User: A tryptophan stands out among the residues of this site on a bacterial 5-formyltetrahydrofolate cyclo-ligase. How does an 80-residue minibinder meet it?

Target: MSVDEEKQKLRRIAKDSRGGWAEASGDGAAERLKENFLRAQAGFMPPLGSSDIIAGFWPMADEIDVRPLMVRLFEDGFGVALPVVVGTAEPLVFRRWQPGLTLESGGFGTQHPGPIEPERTPRIVLVPLLVFDVRGQRLGWGGGFYDRTLARLRSAGSVVAVGVAYQGQLVDSVPHATNDEPLDWVITDADALEITK

Starting binder: MRKRELFKEIYLEMLAKTRKLSPAAAREVEAAFERHIGRKNVLLGFLFFFGEVYAAMKKHGVTKAQRKEILQLLHRMQAP

Computed backbone of the complex, before any changes:
Amino acid sequence: MSVDEEKQKLRRIAKDSRGGWAEASGDGAAERLKENFLRAQAGFMPPLGSSDIIAGFWPMADEIDVRPLMVRLFEDGFGVALPVVVGTAEPLVFRRWQPGLTLESGGFGTQHPGPIEPERTPRIVLVPLLVFDVRGQRLGWGGGFYDRTLARLRSAGSVVAVGVAYQGQLVDSVPHATNDEPLDWVITDADALEITK
Amino acid sequence: MRKRELFKEIYLEMLAKTRKLSPAAAREVEAAFERHIGRKNVLLGFLFFFGEVYAAMKKHGVTKAQRKEILQLLHRMQAP
Repeated sequence: MSVDEEKQKLRRIAKDSRGGWAEASGDGAAERLKENFLRAQAGFMPPLGSSDIIAGFWPMADEIDVRPLMVRLFEDGFGVALPVVVGTAEPLVFRRWQPGLTLESGGFGTQHPGPIEPERTPRIVLVPLLVFDVRGQRLGWGGGFYDRTLARLRSAGSVVAVGVAYQGQLVDSVPHATNDEPLDWVITDADALEITK
Repeated sequence: MRKRELFKEIYLEMLAKTRKLSPAAAREVEAAFERHIGRKNVLLGFLFFFGEVYAAMKKHGVTKAQRKEILQLLHRMQAP
């Protein structure tokens, strides 16, 4: 079985099981994630500055809900942005977001800010995932958007990639290809893990 | 590391609780354990096992309220 076939099988099972992780973690998971992120951010390299932009995401289905964190970061004075799919082979772009903004439907069932909102370059990127390991490898939906996006951002400057997930999405090792962009942190409803290289 | 022994302990508890609710779901829990306990990547095996158990409980009518206690055994496997 090829790495790609193994990844596809894992994606199917991880998608089916994520509802169970959400049920097991309970209603407080989003608040615990927020608290864990806020404690961990002092250790980001470089430290967050008042003009920094954090890219979140609008959670789909049973993904861990990052919106309480996004609201808190906005209230603390940071810029917040959401990803927009602009082409299947393209990196994501990020548009400004604030609480209460009406979002538009986009590709792959996503919601995003409309084109009137200015583009932003994030310094922190919250990354959704299906499974992760302690080496910072992750399995996403297979579109490659975050890998292309992180590669571009890393080539242009400092960026911190923060995987966000339920703790149950941890595995011993993720099947991976050499072109996958690793995470710098993983923050869950139970823990905050800095990835060391 | 004692992750595989913990997987076995959690399995026995999940099986016992599931059997009280649905013998059919419990048979699927047993089959899922046999498929995945031997994996070199223990947490990946547990992820597959957990997903198959979750699907089996839904398939056989174990309600969300009934399965809550069973699914919370997950936290023991993922504890630091």

Expert: That is the target's W21, touched by L47 and F50 from the binder's third helix and L74 from its fourth. Binder Y54 and R67 engage the nearby target E23, while binder L43 rests on a target loop at L170, V171 and D172. Every structure and binding effect here is computed, not measured. Each candidate adds mutations to the incumbent, the best binder so far.

User: What does Y to S at position 54 do?

Expert: It brings a large predicted loss. The tyrosine covers target G19 and G20 and hydrogen-bonds to E23. Serine is probably too short for either role, though this candidate cannot be placed reliably.

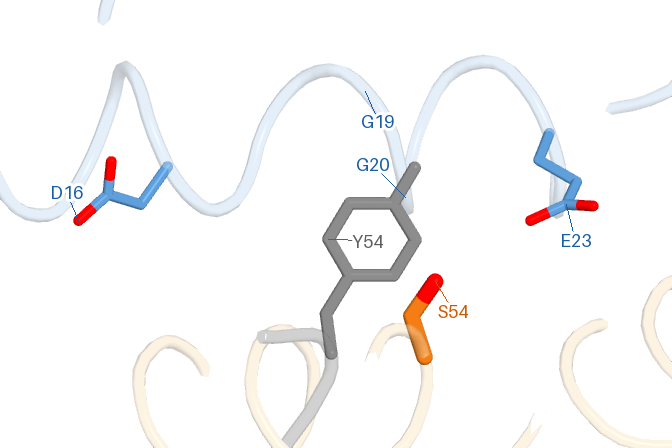
Y to S at position 54, with the old side chain gray, the new one orange, and target D16, G19, G20 and E23 blue. The close-ups each come from a single predicted structure, whose polar contacts are dashed; only those that persist from model to model count as bonds in the text.

User: And L to M at position 43, with Y to N at position 54?

Expert: The pair comes out far behind in the prediction. It replaces both the leucine on the target loop and the ring beside target E23. No dependable pose emerges, and the two effects cannot be separated.

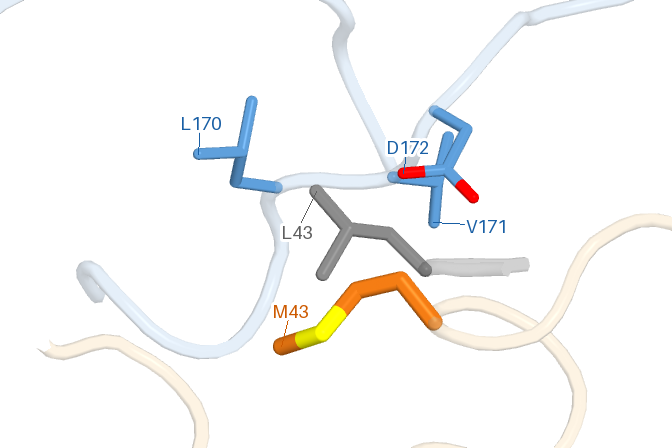
L to M at position 43, beside target L170, V171 and D172.

User: What about L to Y at position 47 and F to W at position 50?

Expert: This candidate is predicted to bind worse. Both positions still touch target W21, and the tyrosine also meets A14, V131 and V171, so the contacts offer no clear explanation.

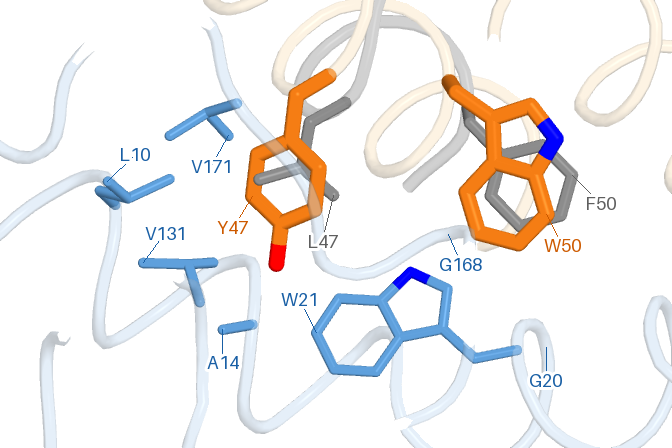
L to Y at position 47 and F to W at position 50, near target A14, G20, W21, V131 and V171.

User: How does R to W at position 67 fare?

Expert: It gives a predicted loss. The pose is uncertain, but neutral tryptophan cannot replace the arginine's salt bridge to target E23, a plausible cause.

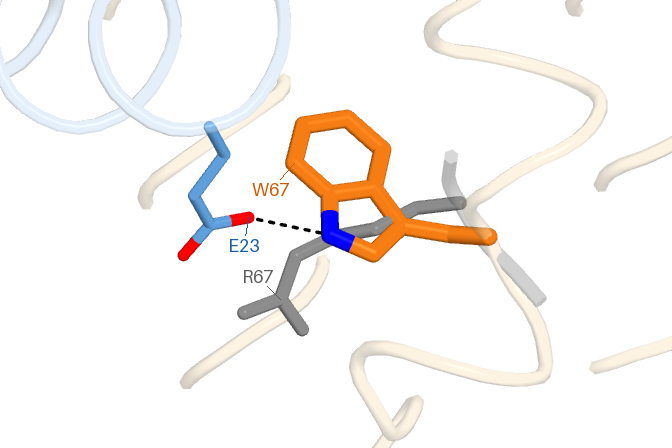
R to W at position 67, beside target E23.

User: And L to I at position 43?

Expert: It comes out behind in the prediction. Isoleucine still touches target D172 but loses L170, V171 and the backbone hydrogen bond to D172. Binder V42 loses its own bond there too. Branching close to the backbone may fit this loop poorly.

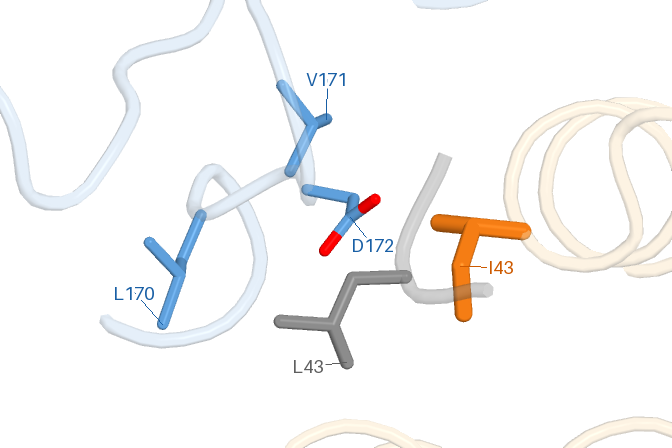
L to I at position 43, with target L170, V171 and D172.

User: What of Y to Q at position 54 plus H to N at position 75?

Expert: Binding is predicted to be much worse. In the incumbent, the tyrosine hydrogen-bonds to target E23 and the fourth-helix histidine to the backbone of target A24. Without a trustworthy pose, what the two amides do instead is unknown.

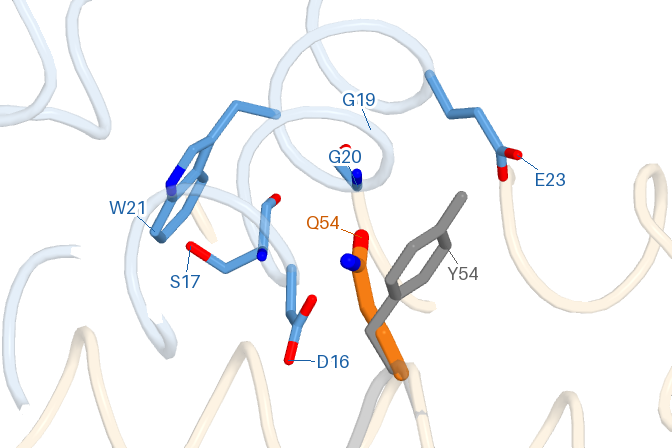
Y to Q at position 54, laid onto the incumbent's pose, near target G19, G20, W21 and E23.

User: And R to A at position 67 with L to Y at position 74?

Expert: The predicted loss is large. Alanine cannot bridge to target E23, and tyrosine may crowd the leucine's place against W21 and G168. Either could matter, and the binder's placement is unresolved.

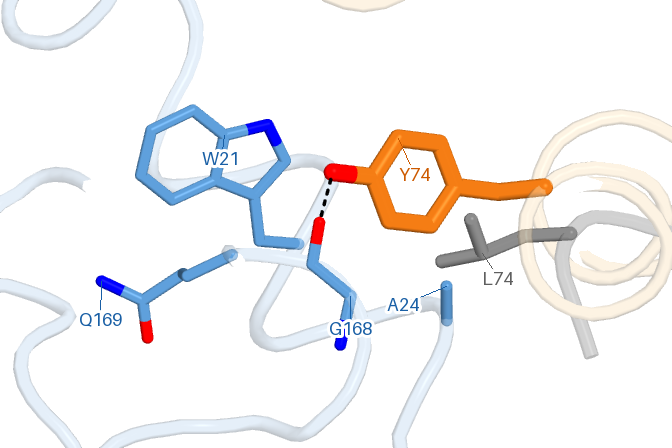
L to Y at position 74, among target W21, A24, G168 and Q169.

User: What happens with Q to V at position 78?

Expert: There is a large predicted gain, and this candidate becomes the incumbent. On the fourth helix, valine keeps the glutamine's contacts with target Q167 and G168 and adds a backbone hydrogen bond to Q167. Binder H75 now leans on target A24, and binder P80 on target D191. A compact nonpolar side chain may let this end settle closer.

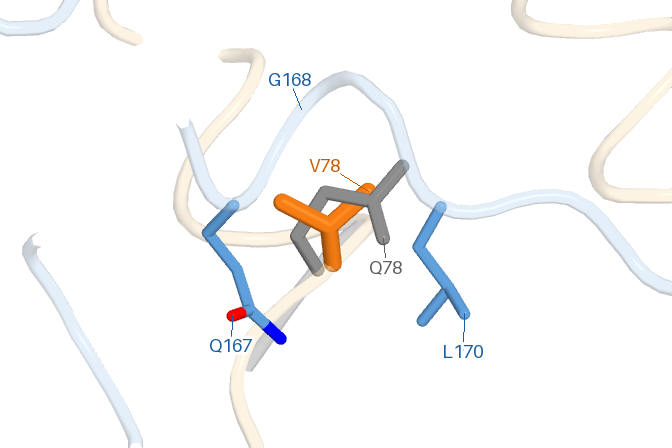
Q to V at position 78, beside target Q167, G168 and L170.

User: And L to G at position 43?

Expert: It falls far behind in the prediction. Lacking a side chain, glycine hardly reaches the target loop, and binder N41 and V42 lose their contacts with target D172. The leucine seems to hold its neighbours in place.

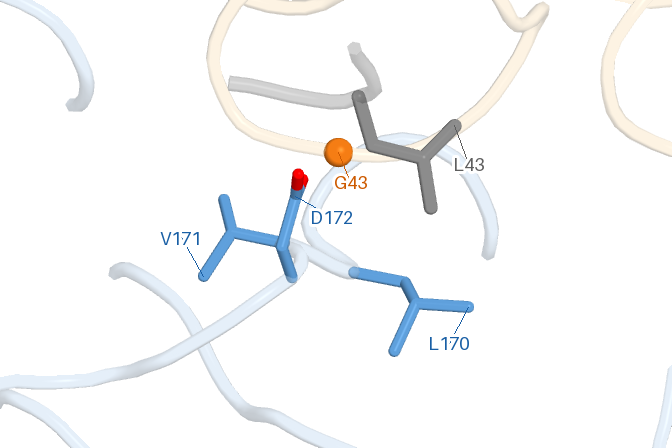
L to G at position 43, facing target L170, V171 and D172.

User: What about N to D at position 41 with L to F at position 43?

Expert: Together they give a predicted loss. Phenylalanine retains the leucine's contacts, while the aspartate, in a binder loop, puts a negative charge beside target D172. Repulsion is plausible, but so is a cost from the bulkier ring.

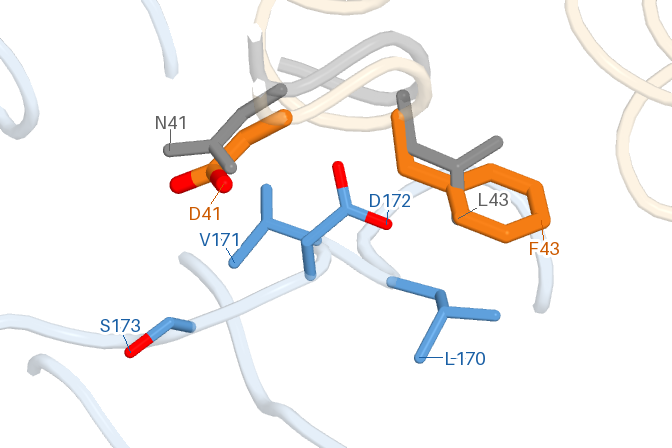
N to D at position 41 and L to F at position 43, with target L170, V171, D172 and S173.

User: How does G to T at position 51 compare?

Expert: It comes out about level in the prediction, so the incumbent stays. The third-helix glycine only grazes target S17, whereas threonine meets I13 and D16. Losses elsewhere, including binder H75's hydrogen bond to target A24, may offset that.

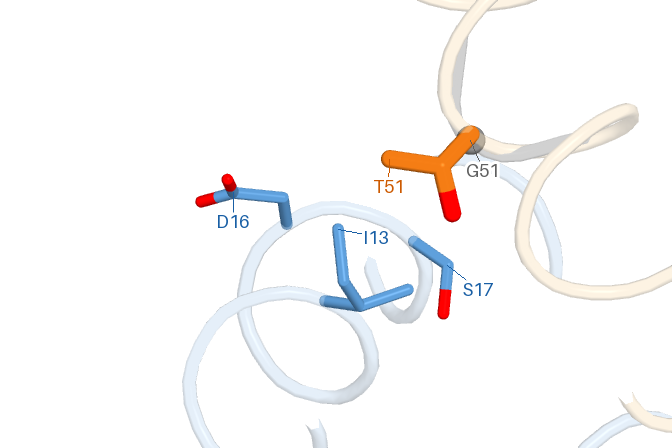
G to T at position 51, near target I13, D16 and S17.

User: And F to L at position 48?

Expert: This one is predicted to bind better and is carried forward. The third-helix side chain keeps target I13 and trades K9 for L10, perhaps a better nonpolar match. Binder N41 also gains hydrogen bonds to the backbone of target D172 and S173.

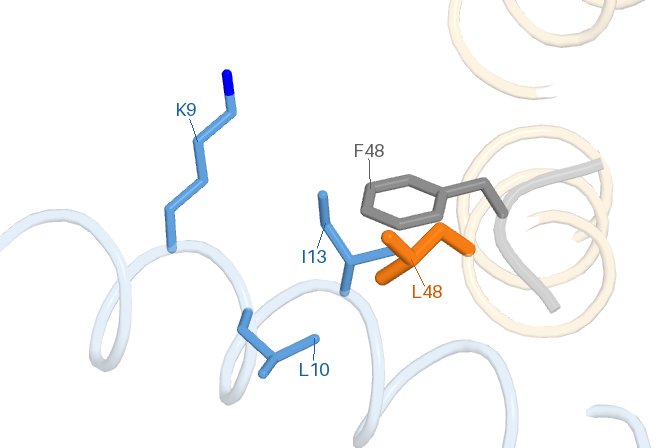
F to L at position 48, with target K9, L10 and I13.

User: What does L to N at position 43 give?

Expert: A predicted loss. Asparagine adds a hydrogen bond to target D172 but leaves L170, and binder N41 loses its new bonds. A polar contact apparently does not repay the lost nonpolar fit.

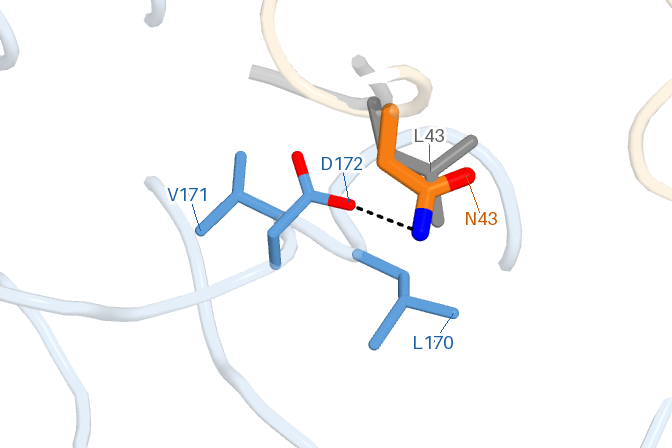
L to N at position 43, against target L170, V171 and D172.

User: And L to E at position 47?

Expert: Predicted binding is essentially unchanged, and leucine stays. Glutamate keeps target S17, V131 and V171, gives up A14 and Q169, and hydrogen-bonds to W21. That bond may compensate for placing a charge among nonpolar residues.

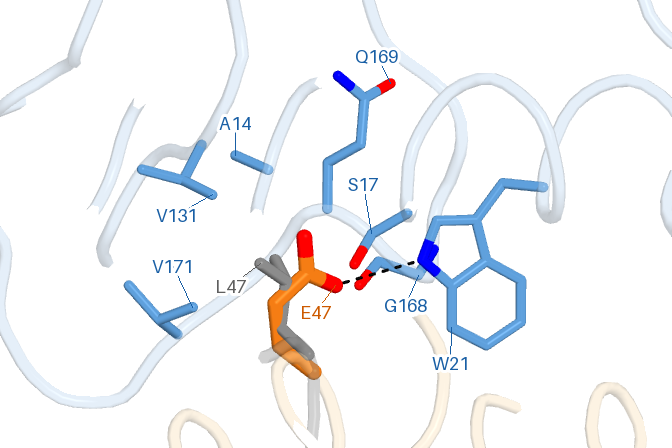
L to E at position 47, among target A14, S17, W21, V131, Q169 and V171.

User: How about L to V at position 43?

Expert: It is predicted to bind worse. Valine loses target L170 and the backbone hydrogen bond to D172, and the binder shifts position. As with isoleucine, early branching may be the wrong shape.

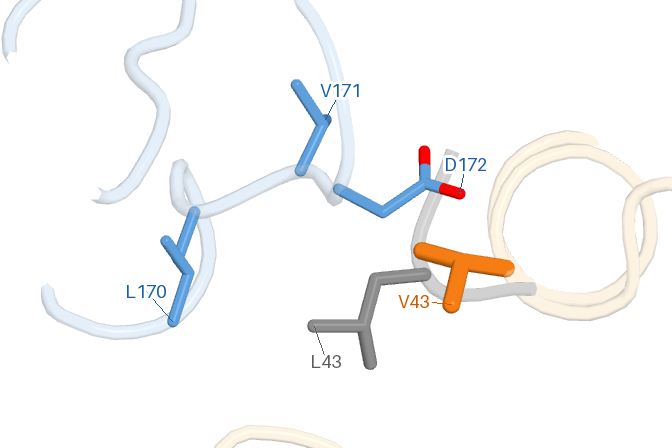
L to V at position 43, near target L170, V171 and D172.

User: And L to Y at position 43 with A to Q at position 55?

Expert: The pair comes out behind in the prediction. Tyrosine preserves the loop contacts, and the third-helix glutamine hydrogen-bonds to the backbone of target D16, which alanine scarcely reaches. Binder N41 loses its bonds to the target loop, which may matter, but neither mutation can be singled out.

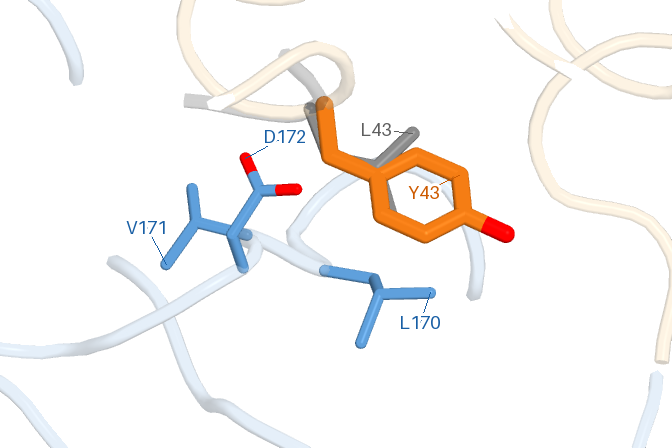
L to Y at position 43, alongside target L170, V171 and D172.

User: What about A to R at position 55 with L to G at position 74?

Expert: This candidate comes out ahead in the prediction and becomes the incumbent. Arginine lies against target D16 and forms a salt bridge with it. Glycine nearly abandons the leucine's contact with target W21, while binder F46 gains one. The charge pair is a plausible reason, but the gain belongs to both mutations together.

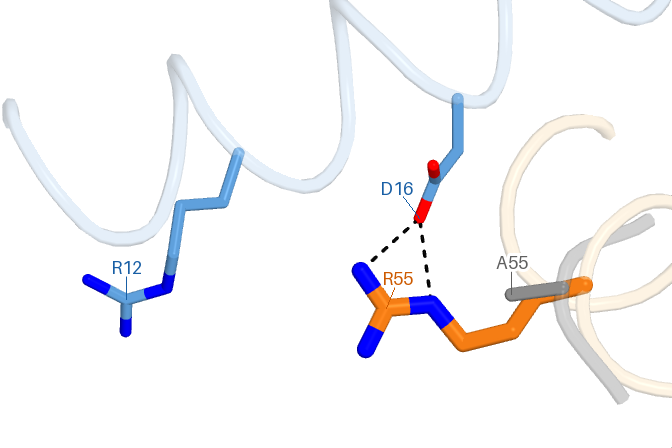
A to R at position 55, with target R12 and D16.

User: And F to Y at position 50?

Expert: The prediction is roughly a tie, so phenylalanine remains. Either ring rests on target G20 and W21, and the hydroxyl finds no evident partner.

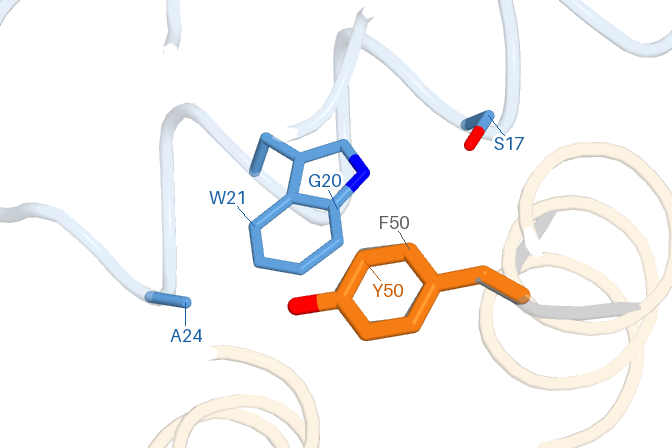
F to Y at position 50, near target S17, G20, W21 and A24.

User: Which candidate is best overall?

Expert: The one combining F to L at position 48, A to R at position 55, L to G at position 74 and Q to V at position 78. It is predicted to bind far better than the start, with a confidently modelled interface.

Its sequence: MRKRELFKEIYLEMLAKTRKLSPAAAREVEAAFERHIGRKNVLLGFLLFFGEVYRAMKKHGVTKAQRKEILQLGHRMVAP

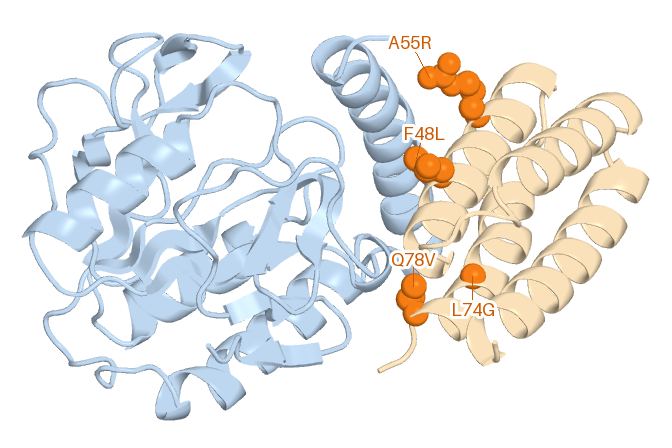
The whole final complex, with the target pale blue, the binder pale orange and the side chains that differ from the start as orange spheres.

User: So what does this target want from a binder?

Expert: Against the target loop from L170 to D172, the predictions favor leucine at binder position 43, supported by backbone hydrogen bonds to D172. Beside target E23, they favor tyrosine at 54 and arginine at 67. Modest nonpolar side chains suit two other spots: leucine at 48 against target L10 and I13, and valine at 78 against Q167 and G168. Arginine at 55, facing target D16, is favored together with glycine at 74. Around target W21 there is some latitude, with leucine or glutamate at 47 and phenylalanine or tyrosine at 50.

The predictions argue against small, polar or early-branching replacements at 43, removing the ring at 54, losing the positive charge at 67, and enlarging 47 and 50 together. Less certainly, since these appear only in paired mutations, they also disfavor a ring at 43 and an acid at 41 beside target D172.